# Mutating a helical minibinder against a Pseudomonas cold-shock domain protein

The starting design was a 68-residue minibinder that lay with its second helix across the strands and neighbouring loops of its target, a CSD domain-containing protein from Pseudomonas. All structures and binding effects described here were predicted by a model, and experiments might show something different.

Target sequence: MIMSVFTGTVVKLNVDQRFGWIKYEPDNEADDDEIYFFWGDRRDELPKVGTEVTFDRKRDPEKPDAEDSYIATNVTPTKP

Starting binder: LSERTLERIIRTYDTIIRTLEIILAIMNRAGLPQHREAIAMTQKLIRMNSRGKNRAERALKRLKAADQ

In silico complex, binder last:
């Protein structure tokens, strides 16, 4: 199985609520170049601003209609 | 839209997002099960407003680049 994996950099964080935004280059220029992620209760350390990460992209379940809005899943730092 | 108008729009988004983040933190700290729907709605509003802010920021960046 071949999955689309993206690479980007964490640019915004809410440390207390454990969510943030990743800056990346989408395939389609019309797509937003920042994507939301939720770290939640994951035990590994919340990535800091500036951390390079890999992630999968999926449609935001709260916005499935007219505009392509995405969220990041499986966010993984590429460097310790 | 002008740089001034876009800057005002961005500041407005910032205020809305900061307010929503405060509300989210209060509800999560309270830990009450009856807040579950409100928490989900607040998270949704944060995402929506943050996307809007990012789009305004990109528009401003493009406008400034055109003035170069």
């Amino acid at each position: 199985m071949i999955m689309s994996v993206f690479t980007g950099t964490v640019v915004k964080l809410n440390v207390d609520q454990r969510f943030g935004w990743i800056k990346y280059e989408p395939d389609n220029e019309a797509d937003d170049d920042e994507i939301y992620f939720f770290w939640g209760d994951r035990r590994d350390e919340l990535p800091k601003v500036g951390t390079e990460v890999t992630f999968d992209r999926k449609r935001d379940p709260e916005k499935p209609d007219a505009e392509d809005s995405y969220i990041a899943t499986n966010v993984t730092p590429t460097k310790p | 839209l002008s740089e001034r108008t876009l800057e005002r729009i961005i500041r407005t988004y910032d205020t809305i997002i900061r307010t929503l983040e405060i509300i989210l933190a209060i509800m999560n700290r309270a830990g009450l099960p009856q807040h579950r729907e409100a928490i989900a709605m607040t998270q949704k509003l944060i995402r929506m407003n943050s996307r809007g802010k990012n789009r305004a920021e990109r528009a401003l960046k493009r406008l400034k680049a055109a003035d170069q």

Along helix 2, binder I46, R47 and S50 rested on the target's aromatic F19, Y36 and W21, respectively, while binder R47 and R51 paired with target D60. Further along, binder N54, R55 and R58 met the target's acidic stretch from D32 to E34, and binder E57 paired with target K12. Helix 1 touched target Q17 and F19.

## Round 1: E37->P

E37->P was expected to make no real difference. Neither glutamate nor proline at this helix 2 position made a lasting contact with the target. Proline often disrupts helices, but was probably tolerated this near the helix's beginning. The starting design remained the running best.

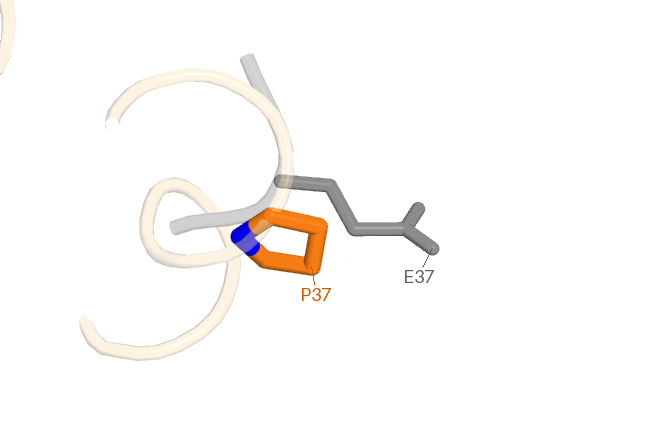
E37->P, with the old side chain gray and the new one orange; target residues, blue in close-ups, are too distant to be drawn here. The close-ups each come from a single predicted structure, whose polar contacts are dashed; a bond that most other predictions lack is treated as absent in the text.

## Round 2: L24->K

The mutation L24->K was expected to hurt badly and was dropped. Binder L24, on helix 1, had leaned against target Q17, and with lysine there the binder could not be placed reliably. A charge may have been unwelcome where leucine had supplied nonpolar packing.

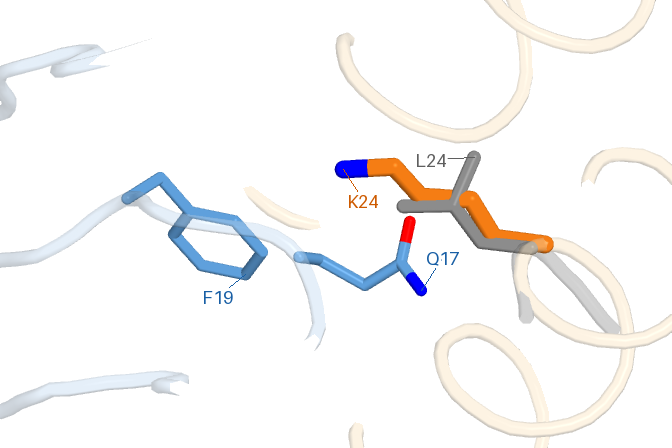
L24->K laid onto the earlier pose, with target Q17 and F19.

## Round 3: E57->W

E57->W was expected to hurt severely. It removed the binder's salt bridge to target K12, and no trustworthy binding arrangement emerged. A bulky, neutral indole cannot replace that charge pairing, which may explain the loss. E57 stayed.

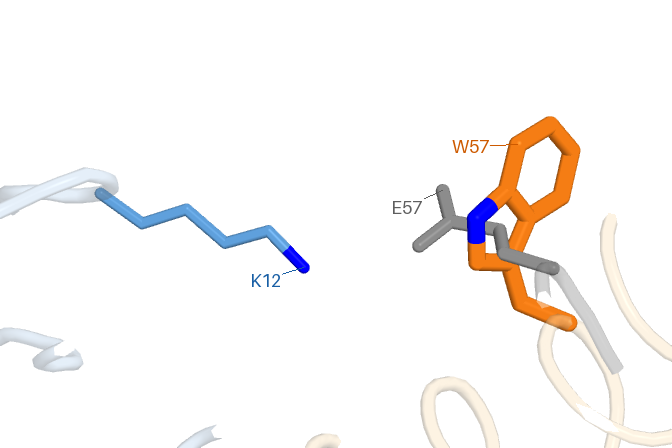
E57->W beside target K12.

## Round 4: I46->L and R51->K

Together, I46->L and R51->K were expected to hurt, and neither was kept. Binder L46 still touched target F19 and also reached Q17. Binder K51 retained target W21 and the D60 salt bridge and added Y36, but lost arginine's contact with S69 and its hydrogen bond to the Y70 backbone. The binder also shifted, rearranging its helix 1 contacts, so the cost could not be traced to one change.

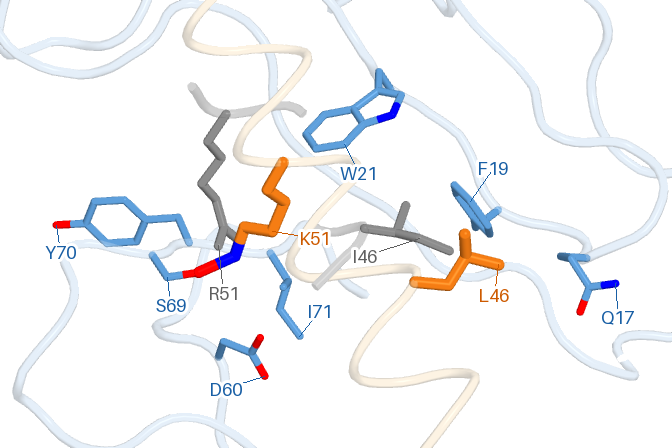
I46->L and R51->K among target Q17, F19, W21, D60, S69 and Y70.

## Round 5: N54->K

N54->K was expected to hurt a great deal and was discarded. Binder N54 had hydrogen-bonded to target D33 and lain against E34. Lysine might seem suited to those acids, yet the binder's placement became uncertain, suggesting that shape and hydrogen-bond geometry mattered more here than opposite charge.

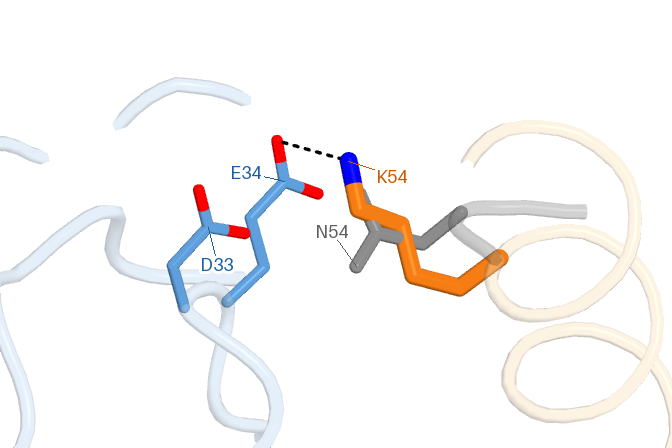
N54->K near target D33 and E34.

## Round 6: K44->R and R47->K

Exchanging basic residues through K44->R and R47->K left predicted binding about the same. Binder R44 added a salt bridge to target E62, while binder K47 kept target Y36 and D60 and reached W21 and E62. Binder E21 lost touch with target F19. The extra charge pairs brought no net benefit, and the running best stood.

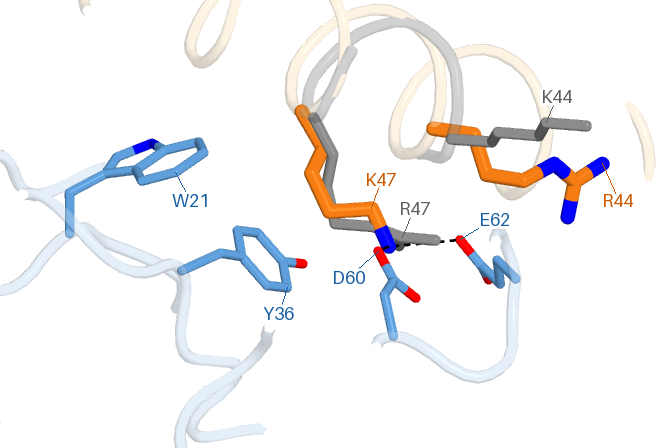
K44->R and R47->K with target W21, Y36, D60 and E62.

## Round 7: R58->N

R58->N was expected to help, and this variant became the running best. Late in helix 2, a salt bridge to target D33 gave way to a hydrogen bond with the same residue. Binder K53 also no longer sat close to target K12. Relief of that repulsion may have contributed, since the trade at D33 was not an obvious gain.

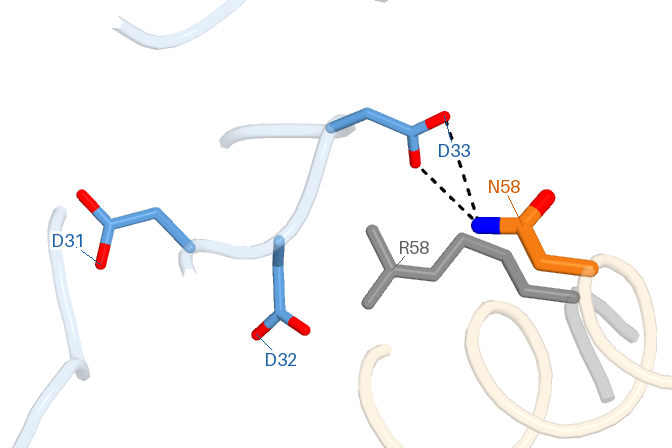
R58->N beside target D31, D32 and D33.

## Round 8: N54->H

N54->H was expected to help as well, and was carried forward. Asparagine had hydrogen-bonded to target D33 and touched E34, whereas histidine lay against both W21 and E34 and hydrogen-bonded to E34. An imidazole is both aromatic and polar, which plausibly suited a site between a tryptophan and a carboxylate.

The pose moved too. Binder R47 settled onto target F19 and F38, and binder S50 onto F19, while helix 1 gave up its steady contacts with target Q17 and F19.

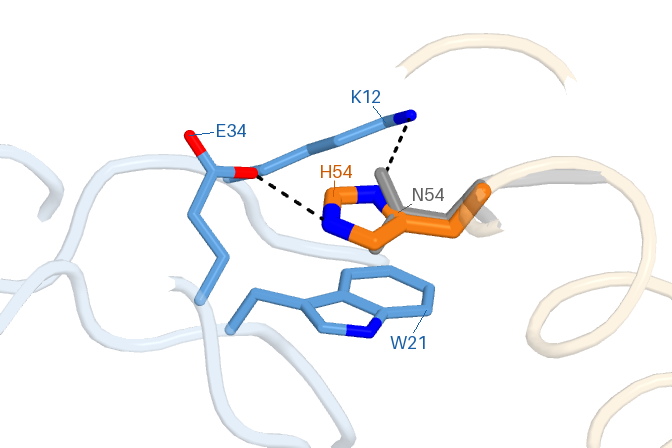
N54->H, with the old binder laid onto the new pose, near target K12, W21 and E34.

## Round 9: H54->L and N58->K

The pair H54->L and N58->K was expected to hurt greatly and was set aside. Binder L54 touched target K12 and W21 but lost the hydrogen bond to E34. Binder K58 replaced asparagine's hydrogen bond, by now also to target E34, with salt bridges to D32 and E34. Meanwhile binder E57 lost its pairing with target K12. The new bridges evidently did not offset the losses.

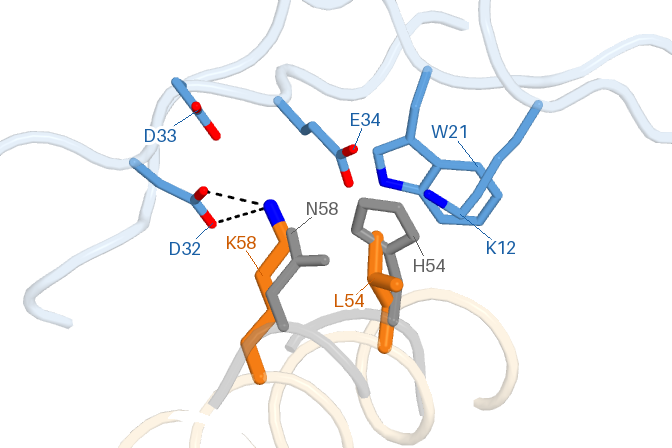
H54->L and N58->K with target K12, W21, D32, D33 and E34.

## Round 10: L24->V and R47->Y

Combining L24->V with R47->Y was expected to hurt sharply, and both were dropped. Binder L24 had only grazed target Q17, whereas binder R47 had covered target F19 and F38. That made tyrosine the likelier culprit, but the variant had no dependable pose and the mutations were not separated.

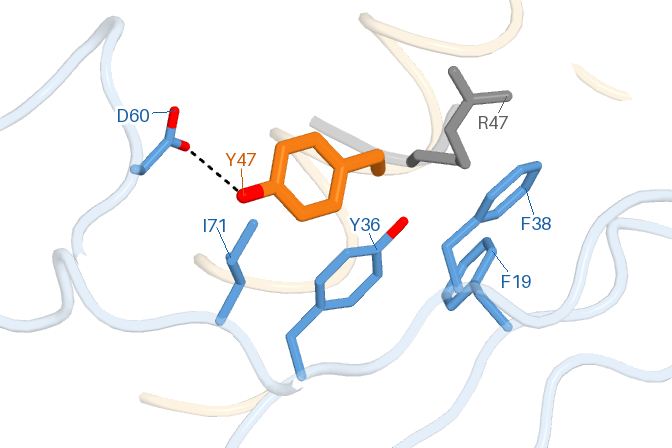
R47->Y among target F19, Y36, F38, D60 and I71.

## Round 11: E21->N and R47->N

E21->N with R47->N was expected to hurt heavily, leaving the running best unchanged. Binder E21 had just brushed target N14, and its replacement found no stable partner. Binder N47 kept target F19 and both touched and hydrogen-bonded to Y36, but no longer reached F38.

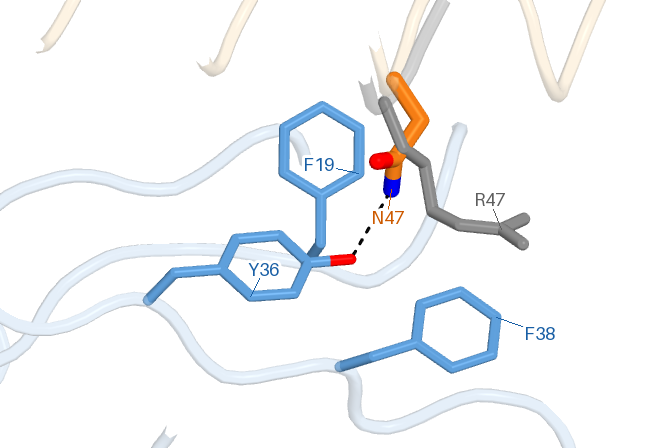
R47->N in the double mutant, with target F19, Y36 and F38.

## Round 12: R47->N

On its own, R47->N was still expected to hurt heavily, enough to account for the previous result. Again it traded target F38 for Y36, and binder N58 also lost its hydrogen bond to target E34. Arginine's long chain and flat, cationic tip probably suited these aromatic rings better than a short amide did. R47 was retained.

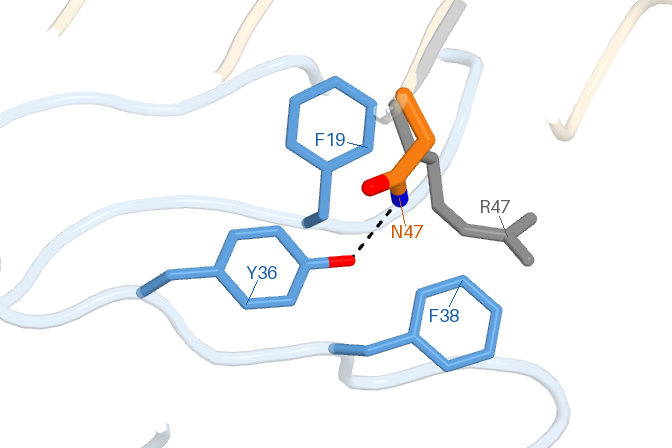
R47->N alone, with target F19, Y36 and F38.

## Round 13: R51->N

R51->N was expected neither to help nor to hurt, and was not adopted. The asparagine gave up the salt bridge to target D60, kept Y36 and hydrogen-bonded to W21. New contacts from binder R47 to target Y36, and from binder M48 to target E62, may have made up the difference.

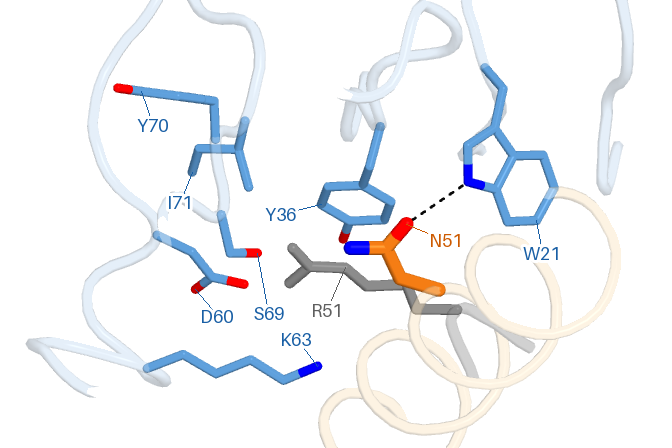
R51->N with nearby target residues including W21, Y36 and D60.

## Round 14: L24->Q and N58->Y

Made together, L24->Q and N58->Y were expected to hurt badly and were rejected. Binder L24 had scarcely reached target Q17, and binder N58 had hydrogen-bonded to target E34. A large ring may have fitted the acidic stretch poorly, or glutamine may have disturbed the binder's own packing, but no reliable complex was available to judge from.

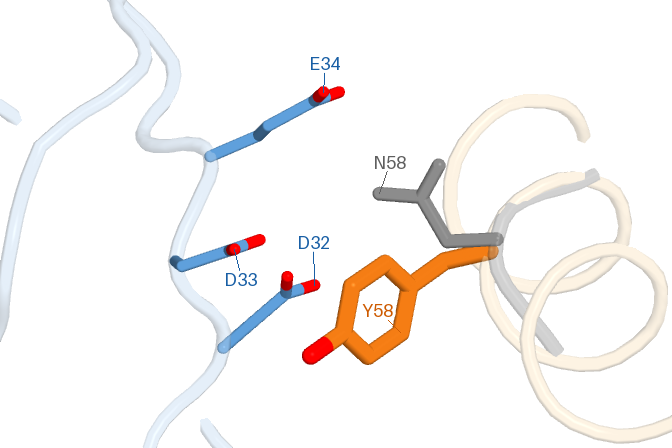
N58->Y laid onto the earlier pose, beside target D32, D33 and E34.

## Round 15: Q43->H and R47->F

Q43->H plus R47->F was expected to hurt severely, so neither went forward. Binder Q43 had made only glancing contact with target Q17, while binder R47 had lain on target F19 and F38. As in round 10, a pair that put a ring at position 47 left the binder's placement unresolved, hinting that aromatic character could not substitute for arginine.

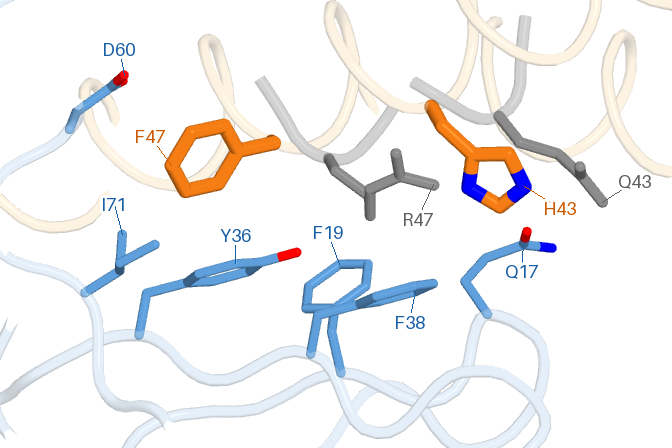
Q43->H and R47->F near target Q17, F19, Y36 and F38.

## Round 16: R55->A and D67->N

R55->A and D67->N were jointly expected to hurt and were not kept. Binder R55 had sat near the like-charged target K63, and alanine there made no lasting contact, nor did either residue at binder position 67. Removing a repulsion should have been favorable, so the contacts explained little, although binder N58 did lose its hydrogen bond to target E34.

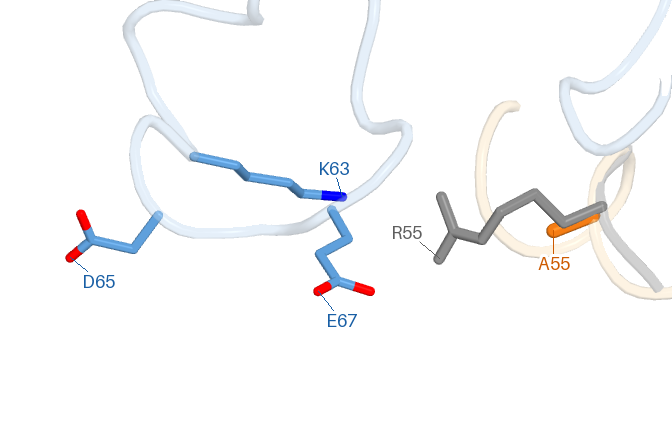
R55->A near target K63, D65 and E67.

## Round 17: D67->N

No appreciable change was expected from D67->N alone, and the running best stayed. This position, at the end of the binder's helix 2, had no regular target partner before or after. By inference, R55->A had caused the loss in round 16.

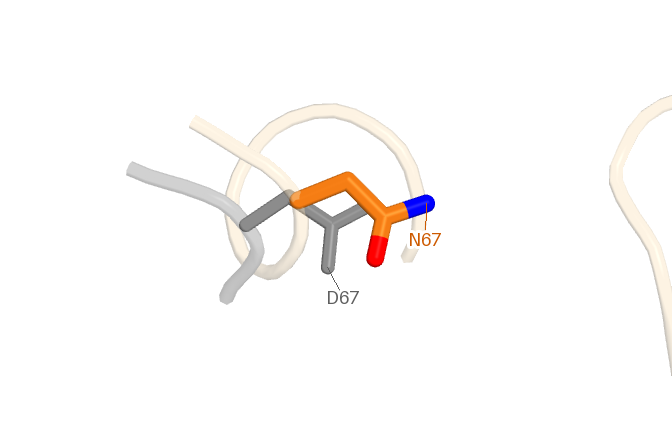
D67->N, with no target residue near enough to be drawn.

## Round 18: E37->P and N58->R

The combination of E37->P and N58->R was expected to help and became the running best. Binder P37 stayed out of the interface. Binder R58 replaced a hydrogen bond to target E34 with salt bridges to D32, D33 and E34, despite approaching the positive K23.

Arginine here had reached only target D33 in the starting design, so the pose adopted with binder H54 may have made it more useful. Proline's neutrality in round 1 fitted that reading, though neither mutation was tested alone in this background.

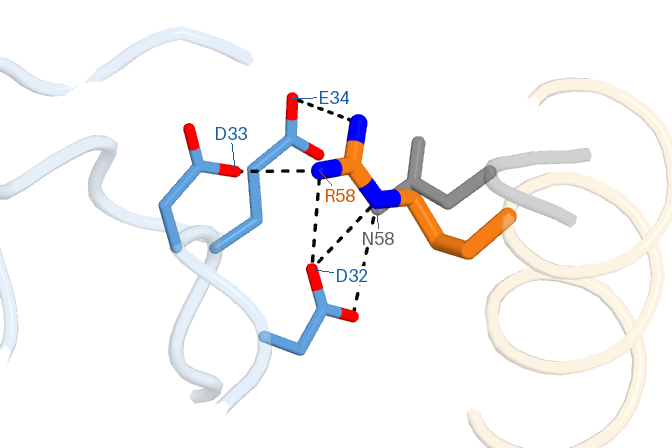
N58->R beside target D32, D33 and E34.

## Round 19: H54->L

By itself, H54->L was expected to hurt greatly, and histidine was kept. Binder H54 had nestled against target W21 and E34 and hydrogen-bonded to both, whereas the leucine variant could not be positioned with confidence. Together with round 9, this suggested that nonpolar bulk could not replace those polar interactions.

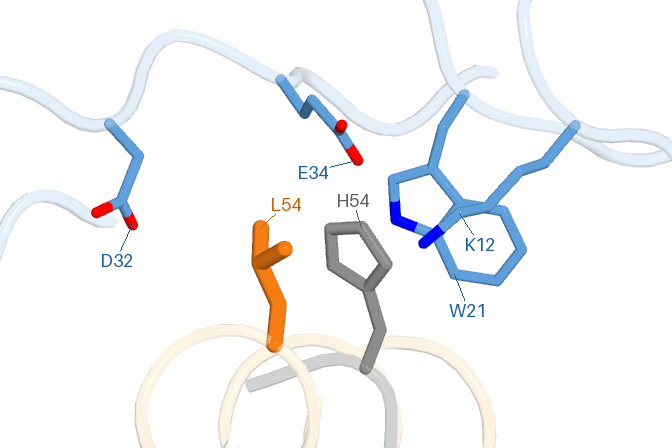
H54->L among target K12, W21, D32 and E34.

## The best design: E37->P and N54->H

The round 18 variant was the best overall, and was predicted to bind far better than the start. Because position 58 had returned to arginine, it differed only by E37->P and N54->H.

Final binder: LSERTLERIIRTYDTIIRTLEIILAIMNRAGLPQHRPAIAMTQKLIRMNSRGKHRAERALKRLKAADQ

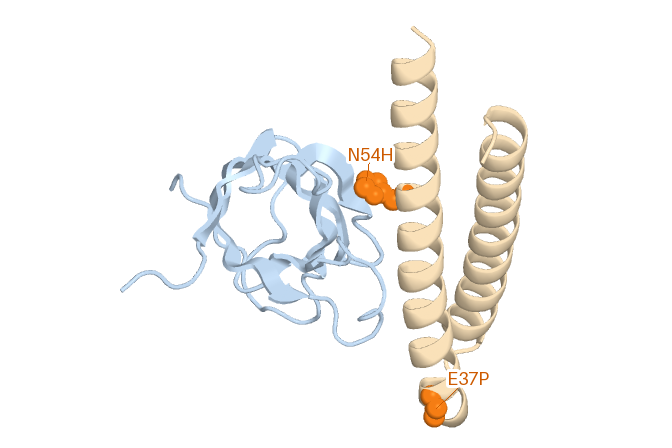
The final complex, with the target pale blue, the binder pale orange and the side chains changed by E37->P and N54->H as orange spheres.

## What this target wanted from a binder

The predictions favored a confidently modelled interface carried by helix 2. Binder I46, R47 and S50 covered target F19, with R47 extending to F38, and binder H54 joined target W21 to E34. Complementary charges surrounded this core, with binder K44, R51 and E57 paired to target E62, D60 and K12, respectively, and binder R58 to target D32 through E34.

On the binder, the favored side chains were a long, basic one at 47, a hydrogen-bonding ring at 54 and an acid at 57. Arginine appeared worth keeping at 55, while 51 tolerated asparagine. The choice at 58 seemed to depend on the pose, with asparagine preferred alongside N54 and arginine alongside H54. The predictions argued against lysine at 24, asparagine at 47, lysine or leucine at 54 and tryptophan at 57. On the weaker evidence of paired mutations, they also disfavored aromatic rings at 47 and 58.